Engineer: The target is a DUF2726 domain-containing protein: MPLGCLASLFGLRDAPTPASPPSSPPPAEKRVPDSLPVAARRYFFSADENAFFRALEDALVGTGYRAFPNVRLNDLFTITDPAERGAVLGRLRDKHVDFVIVDAADHFRPLLAIELDGQSHRKAEQQYRDSVKDVIFRSGGLKLLRLPSRRYAVAELRGVLEREGLRGPR

The starting antibody Fv, numbered sequentially along its heavy (HC) and light (LC) chains, is: VH: QITLKESGPTLVKPTQTLTLTCTVSGFSLKYSLVNWIRQPPGKALEWLGVIFPNGKTNYNAAFMSRLTITKDNSKNQVVLTMNNMDPVDTATYYCARKTDNEDSSALAYWGQGTLVTVSS VL: DIQMTQSPSSLSASVGDRVTITCKASQDIDDDLAWYQQKPGKAPKLLIYDASTRYTGVPDRFSGSGYGTDFTFTISSLQPEDIATYFCQQYDVVPFTFGQGTKLEIK

Structure prediction before any mutation:
Amino acid sequence: MPLGCLASLFGLRDAPTPASPPSSPPPAEKRVPDSLPVAARRYFFSADENAFFRALEDALVGTGYRAFPNVRLNDLFTITDPAERGAVLGRLRDKHVDFVIVDAADHFRPLLAIELDGQSHRKAEQQYRDSVKDVIFRSGGLKLLRLPSRRYAVAELRGVLEREGLRGPR
Amino acid sequence: QITLKESGPTLVKPTQTLTLTCTVSGFSLKYSLVNWIRQPPGKALEWLGVIFPNGKTNYNAAFMSRLTITKDNSKNQVVLTMNNMDPVDTATYYCARKTDNEDSSALAYWGQGTLVTVSS
Amino acid sequence: DIQMTQSPSSLSASVGDRVTITCKASQDIDDDLAWYQQKPGKAPKLLIYDASTRYTGVPDRFSGSGYGTDFTFTISSLQPEDIATYFCQQYDVVPFTFGQGTKLEIK
Repeated sequence: MPLGCLASLFGLRDAPTPASPPSSPPPAEKRVPDSLPVAARRYFFSADENAFFRALEDALVGTGYRAFPNVRLNDLFTITDPAERGAVLGRLRDKHVDFVIVDAADHFRPLLAIELDGQSHRKAEQQYRDSVKDVIFRSGGLKLLRLPSRRYAVAELRGVLEREGLRGPR
Repeated sequence: QITLKESGPTLVKPTQTLTLTCTVSGFSLKYSLVNWIRQPPGKALEWLGVIFPNGKTNYNAAFMSRLTITKDNSKNQVVLTMNNMDPVDTATYYCARKTDNEDSSALAYWGQGTLVTVSS
Repeated sequence: DIQMTQSPSSLSASVGDRVTITCKASQDIDDDLAWYQQKPGKAPKLLIYDASTRYTGVPDRFSGSGYGTDFTFTISSLQPEDIATYFCQQYDVVPFTFGQGTKLEIK
């Protein structure tokens, strides 16, 4: 019984496969292919995300805060129980939040995460992923603010941020 | 070693409240959802509802008015409560968990099921 | 709610036969469809998910295909241990709904 059965699950090839039976190839050696089928995205944001980010940046002028888009949860949280590391690390690496407000004067410390929500019940898998995010933020002690995906006036966003405890322009 | 096991009464009288407990092992309710499904004798399976990691629930509208699903993460227990039982509610009740693939809601792990009979 | 209609409702076949069961959804469910095997007195066992992906440990003779509304489940060479009821389930949107099942017997 070859122990190599699990190796075939990783999906990358490093080098030409050694000789094998005709119907059952051995696990592939890992190597970097000559090329991959990728191209750069033309735009980073959707139209709605672009409008929101511009308004958010304007709302933060003079506050000493900054906004970072598309932040992975692995960059916001650390794992506090080594026994759960394997199960938790994948969830942190596979998820992101739309925006994080940071305090630029305090080493860019995260203050508030913002998620722009569309319809939350349309697909069952999306509801599950959203529920895991809620648990991560609640457990990690960083607030997650969920806002409807729409246009926001700058003054409206300032009011939202102030209700969450962020100071206005100085 | 993921397991789910249903427990509770096997006989309930009409109008009474059914309470079933699903005890889980080998995974954490902090990160996993649990579904309740039933199967009347000789009939198709019926999905009743689900409880999510964050504690939110989603119920089948046909049962929503009399169905409650709760959990206790520390006890590894998910509880189904169904009010005003009727003989048509006689079924085998299952708790189940989805696959490890976060993009699929297919039900990979099932309890053994418990038959609940509703009769006078 | 999405209705799942299976065909046939029952079927009898010989060992070694190719068996095909179909499932039709009342609306587009992409590939969010699973196939289950259930033996009398036992919980369902997941065979196929995402319409065509075999679950871990499921023999090669079981396969699935389809996208949208029309789905097919196939046993390429029927074995004696395959006597069971087979049913599909959609998990695209809640409430999740199941086909009525196909009872498979060995002749």

Analyst: All the structures here are computed models, and the binding outcomes are predictions from them, not measurements.

Engineer: In the first round, are HC P53Q and LC D32L likely to reinforce the interaction? The proline rests on target Y128, and the aspartate pairs with target K123, near E125.

Analyst: No, they are predicted to undermine it, so neither is kept. The variant cannot be placed reliably. Losing the proline's rigidity or the salt bridge could be responsible.

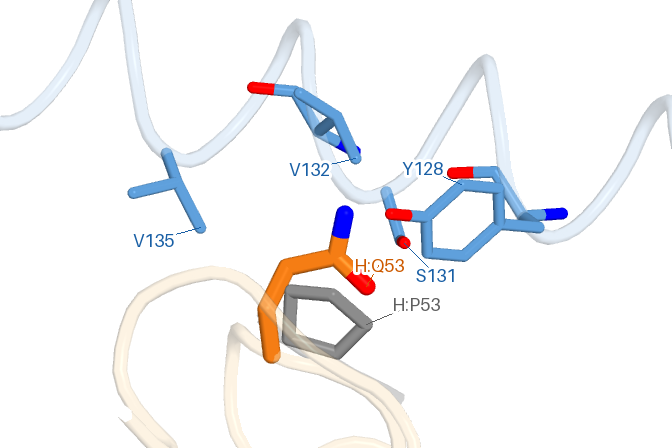
HC P53Q overlaid on the earlier pose near target Y128 and S131, with the old side chain gray, the new one orange and target residues blue. Dashes in these pictures mark polar contacts in a single prediction; some don't hold up in repeat predictions, and the text doesn't count them.

Engineer: True or false: HC Y31L would cost some binding. The tyrosine lies against target V88 and R91, with a backbone hydrogen bond to Y128.

Analyst: False; predicted binding improves, making this the best design so far. Leucine keeps the R91 contact and backbone bond, while HC P53 now meets target S131 and HC K98 meets target Y128. A smaller side chain may let neighbouring loops settle closer.

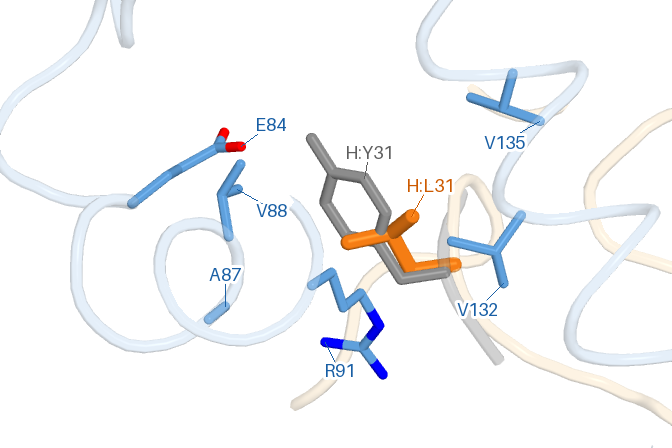
HC Y31L beside target A87, V88 and R91.

Engineer: What verdict would you give HC L31G, L33I and S105N together? HC L31 contacts target R91 and Y128, HC L33 rests on Y128, and HC S105 grazes target A124 and E125.

Analyst: Unfavourable; predicted binding falls sharply, and all are dropped. No dependable pose emerges. Glycine may remove packing and loosen the loop, but its effect is not isolated.

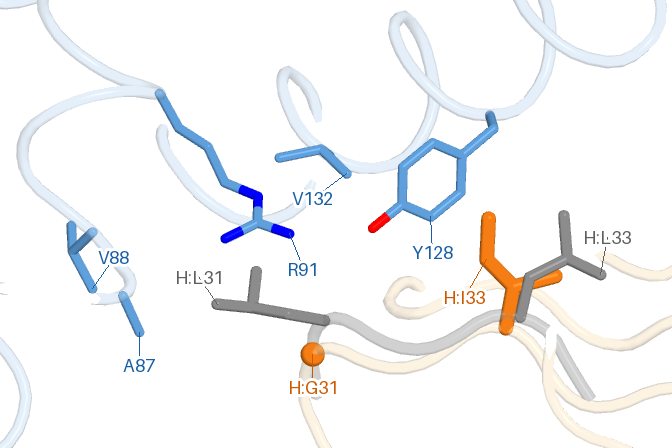
HC L31G and L33I overlaid on the earlier pose near target R91 and Y128.

Engineer: Weaker or stronger with HC S105K, LC D92Q and LC F96S? The serine skims target A124 and E125, the aspartate bonds to target K123 and the A124 backbone, and the phenylalanine covers A124.

Analyst: Much weaker in the prediction, so the best design so far stands. The new contacts are uncertain, though giving up both a salt bridge and aromatic packing is a plausible cause.

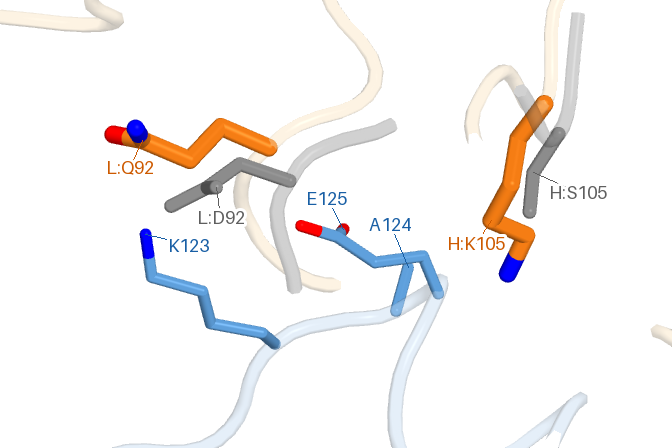
LC D92Q and HC S105K beside target K123, A124 and E125.

Engineer: Are HC S32Y and LC V94F likely to reinforce the interaction? The serine only brushes target Y128, and the valine target Q127.

Analyst: Yes, it is predicted to strengthen, and both carry forward. The tyrosine hydrogen-bonds to target R91, the phenylalanine lies across target A124 and Q127, and HC L31 reaches target A87. These gains apparently outweigh contacts that HC P53, N54 and N58 lose with target S131, D134 and Q127, respectively.

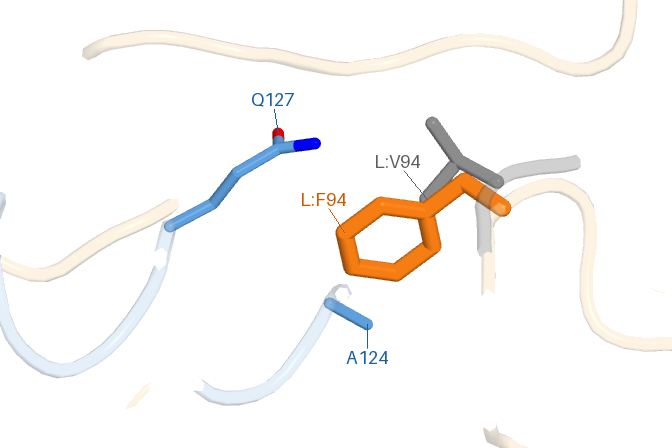
LC V94F beside target A124 and Q127.

Engineer: True or false: LC Y91F would cost binding. The tyrosine lightly touches target A124 and E125.

Analyst: False; predicted binding is retained, but without a gain the tyrosine stays. Phenylalanine just grazes A124, and the hydroxyl seems to contribute little.

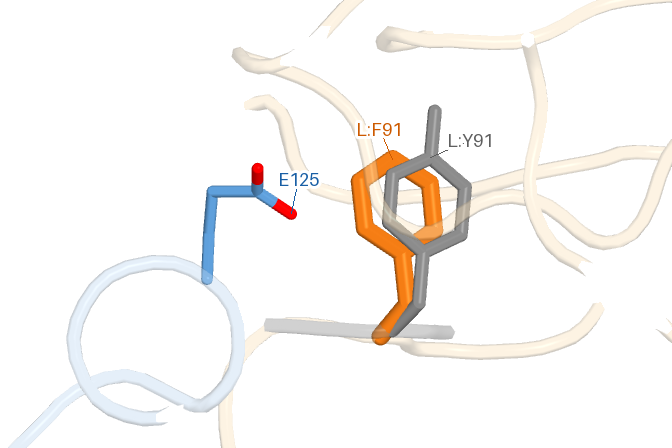
LC Y91F near target E125.

Engineer: What is the verdict on HC L33V, LC D32I and LC Y91R? The leucine sits against target Y128, the aspartate pairs with target K123, and the tyrosine skims target A124 and E125.

Analyst: Unfavourable; modelled binding drops steeply, and none is kept. Valine still meets Y128, arginine brushes A124, and HC S105 gains contact with E125, but isoleucine has no stable partner. The lost salt bridge is a likely cost, and extra positive charge may also disfavour K123.

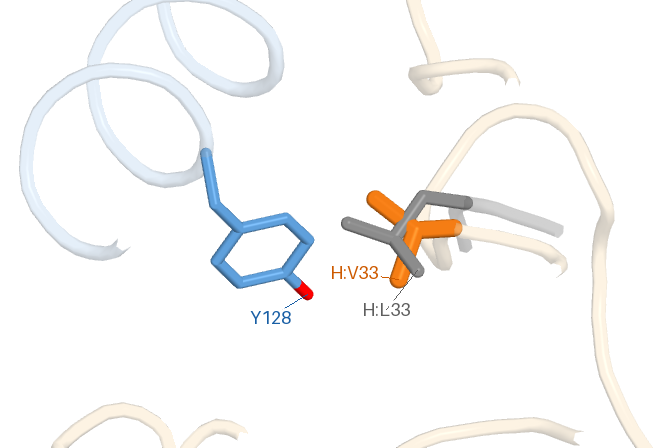
HC L33V beside target Y128.

Engineer: Weaker or stronger with HC F52S, HC D103K and LC Y91R? The phenylalanine spans target Q127, Y128 and S131, the aspartate pairs with target R129, and the tyrosine has those same light contacts.

Analyst: Far weaker by prediction, so these are discarded too. With no trustworthy pose, I can only infer that serine gives up packing and lysine turns attraction to R129 into repulsion.

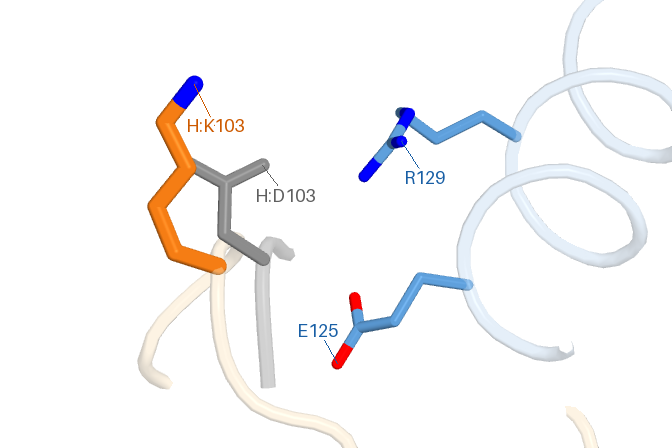
HC D103K overlaid on the earlier pose near target E125 and R129.

Engineer: Is HC S105M likely to reinforce the interaction? In the best design so far, that serine hydrogen-bonds to target E125.

Analyst: Yes, predicted binding rises, and the mutation is kept. Methionine nestles against target A124, E125 and Y128, so flexible, nonpolar packing seems worth more than the hydrogen bond. Asparagine and lysine came with other mutations, so their own effects here are unknown.

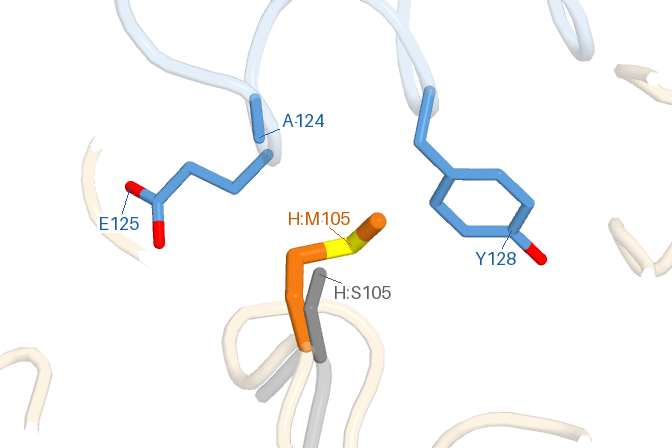
HC S105M beside target A124, E125 and Y128.

Engineer: True or false: HC K30L, HC L33M and LC Y91N would cost binding. The lysine now just reaches target E84 and V135, the leucine rests on target Y128, and the tyrosine grazes target A124.

Analyst: False; predicted binding increases, and this becomes the best design so far. HC L30 presses against V135, methionine keeps the Y128 contact, and asparagine still only grazes A124. The hydrophobic match with V135 may explain the gain, but this round cannot divide the credit.

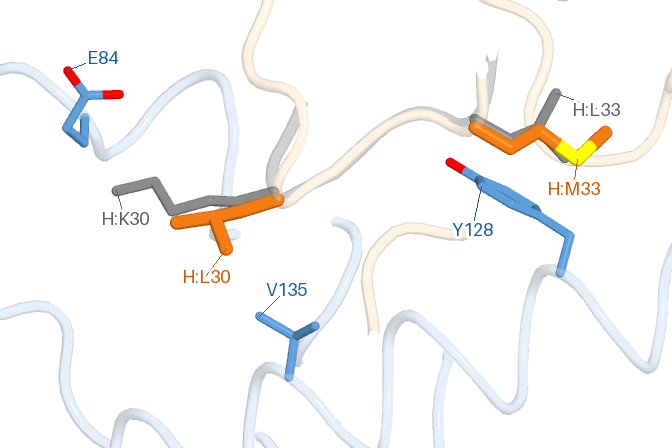
HC L33M and K30L with target E84, Y128 and V135.

Engineer: What verdict for the reversion LC F94V? The ring lies across target A124 and Q127.

Analyst: Neutral; computed binding is flat, and phenylalanine stays. Valine scarcely reaches either residue, while HC N54 gains hydrogen bonding to target S131 and HC D103 meets target E125. Those shifts may compensate, or HC S32Y may have mattered more in the earlier pair.

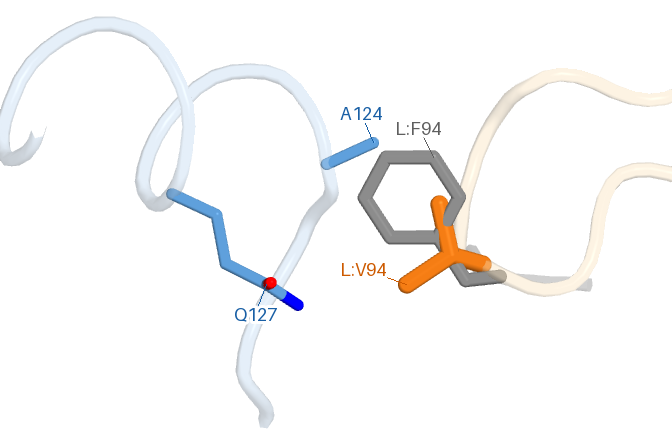
LC F94V beside target A124 and Q127.

Engineer: Weaker or stronger with HC F52L and N58D? The phenylalanine covers target Q127, Y128 and S131, and the asparagine brushes Q127.

Analyst: Neither, by prediction, so the pair is not adopted. Leucine retains only S131, aspartate brushes Q127, and HC N54 gains hydrogen bonding to S131. A smaller hydrophobic residue apparently can stand in for the ring.

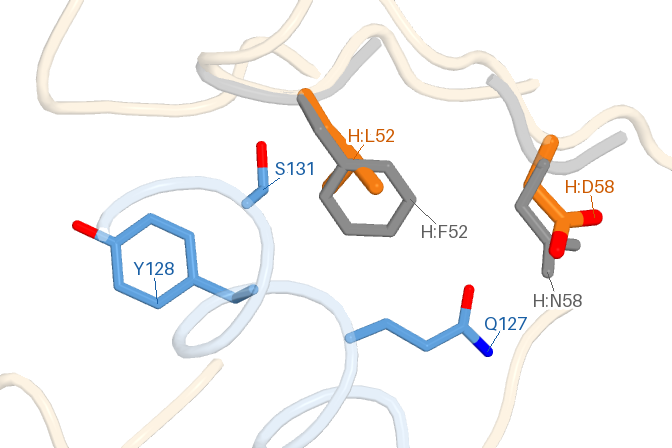
HC F52L and N58D with target Q127, Y128 and S131.

Engineer: Is HC N54D likely to reinforce the interaction? The asparagine touches target S131 and hydrogen-bonds to target D134.

Analyst: No, it is expected to stay as is, and asparagine remains. Aspartate hydrogen-bonds to S131 but brings negative charge near D134, and the effects may cancel.

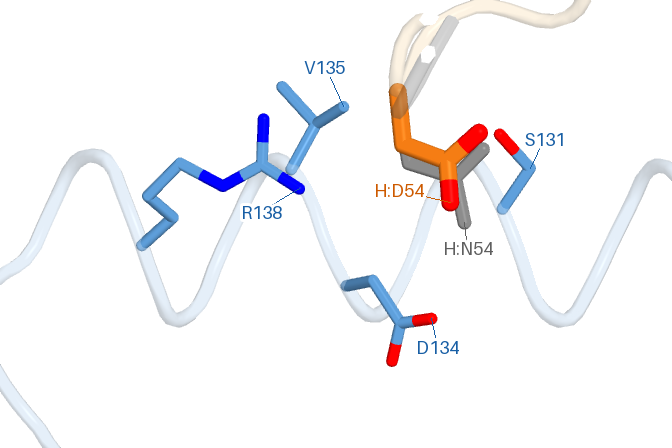
HC N54D near target S131, D134 and R138.

Engineer: True or false: HC N58D alone would cost binding. The asparagine makes only glancing contact with target Q127.

Analyst: False; modelled binding holds, and the best design so far is unchanged. Aspartate remains peripheral, which may explain the tolerance. LC V93 loses contact with target R122 at no evident cost.

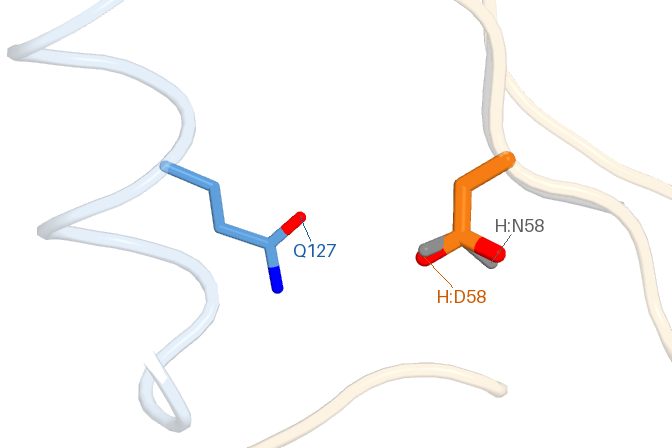
HC N58D near target Q127.

Engineer: What is the verdict on LC N91M? The asparagine hardly reaches target A124.

Analyst: Neutral; predicted binding is level, so asparagine stays. Methionine touches A124 just as lightly, suggesting little packing is available here.

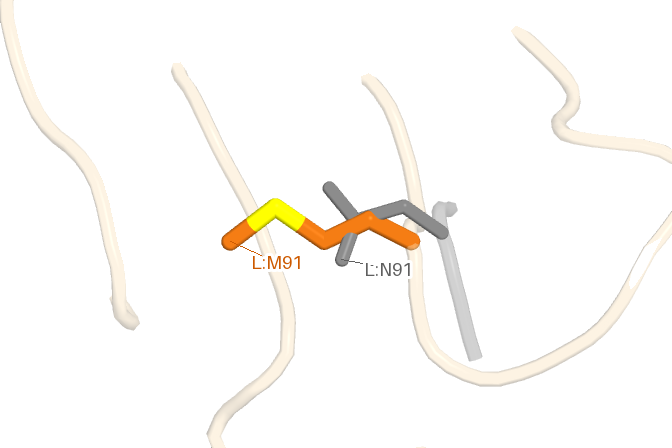
LC N91M, with no target residue close enough to be drawn.

Engineer: Which design is best overall?

Analyst: The one with HC K30L, Y31L, S32Y, L33M and S105M plus LC Y91N and V94F. Its interface is confidently modelled, and it is predicted to bind far better than the start: VH: QITLKESGPTLVKPTQTLTLTCTVSGFSLLLYMVNWIRQPPGKALEWLGVIFPNGKTNYNAAFMSRLTITKDNSKNQVVLTMNNMDPVDTATYYCARKTDNEDSMALAYWGQGTLVTVSS VL: DIQMTQSPSSLSASVGDRVTITCKASQDIDDDLAWYQQKPGKAPKLLIYDASTRYTGVPDRFSGSGYGTDFTFTISSLQPEDIATYFCQQNDVFPFTFGQGTKLEIK

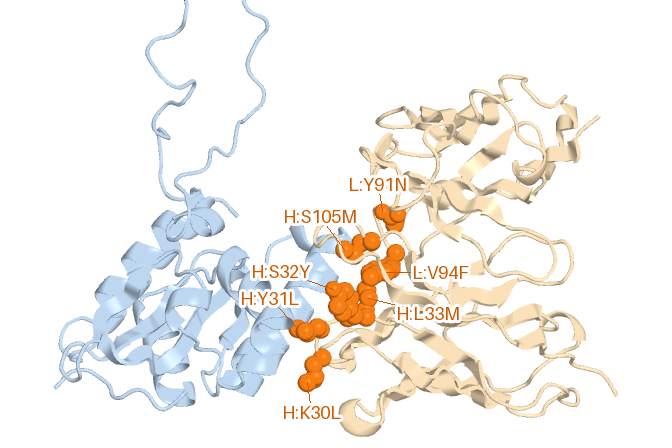
The final complex, with the target pale blue, the binder pale orange and side chains that differ from the start as orange spheres.

Engineer: What does this target want from a binder?

Analyst: The predictions favour hydrophobic side chains along the target's helical stretch from A124 to V135. HC M33, F52, P53 and M105 surround Y128, HC L30 meets V135, and LC F96 covers A124. Near target A87 and R91, they favour leucine at HC 31 and probably a hydrogen-bonding tyrosine at HC 32. Acidic residues complete the fit, with LC D30, D32 and D92 around target K123 and HC D103 at target R129.

HC 52, 54 and 58 and LC 91 and 94 tolerate some substitution. The predictions argue against removing those salt bridges, shrinking hydrophobic contacts to glycine or serine, or placing arginine at LC 91, though each warning rests on combined mutations.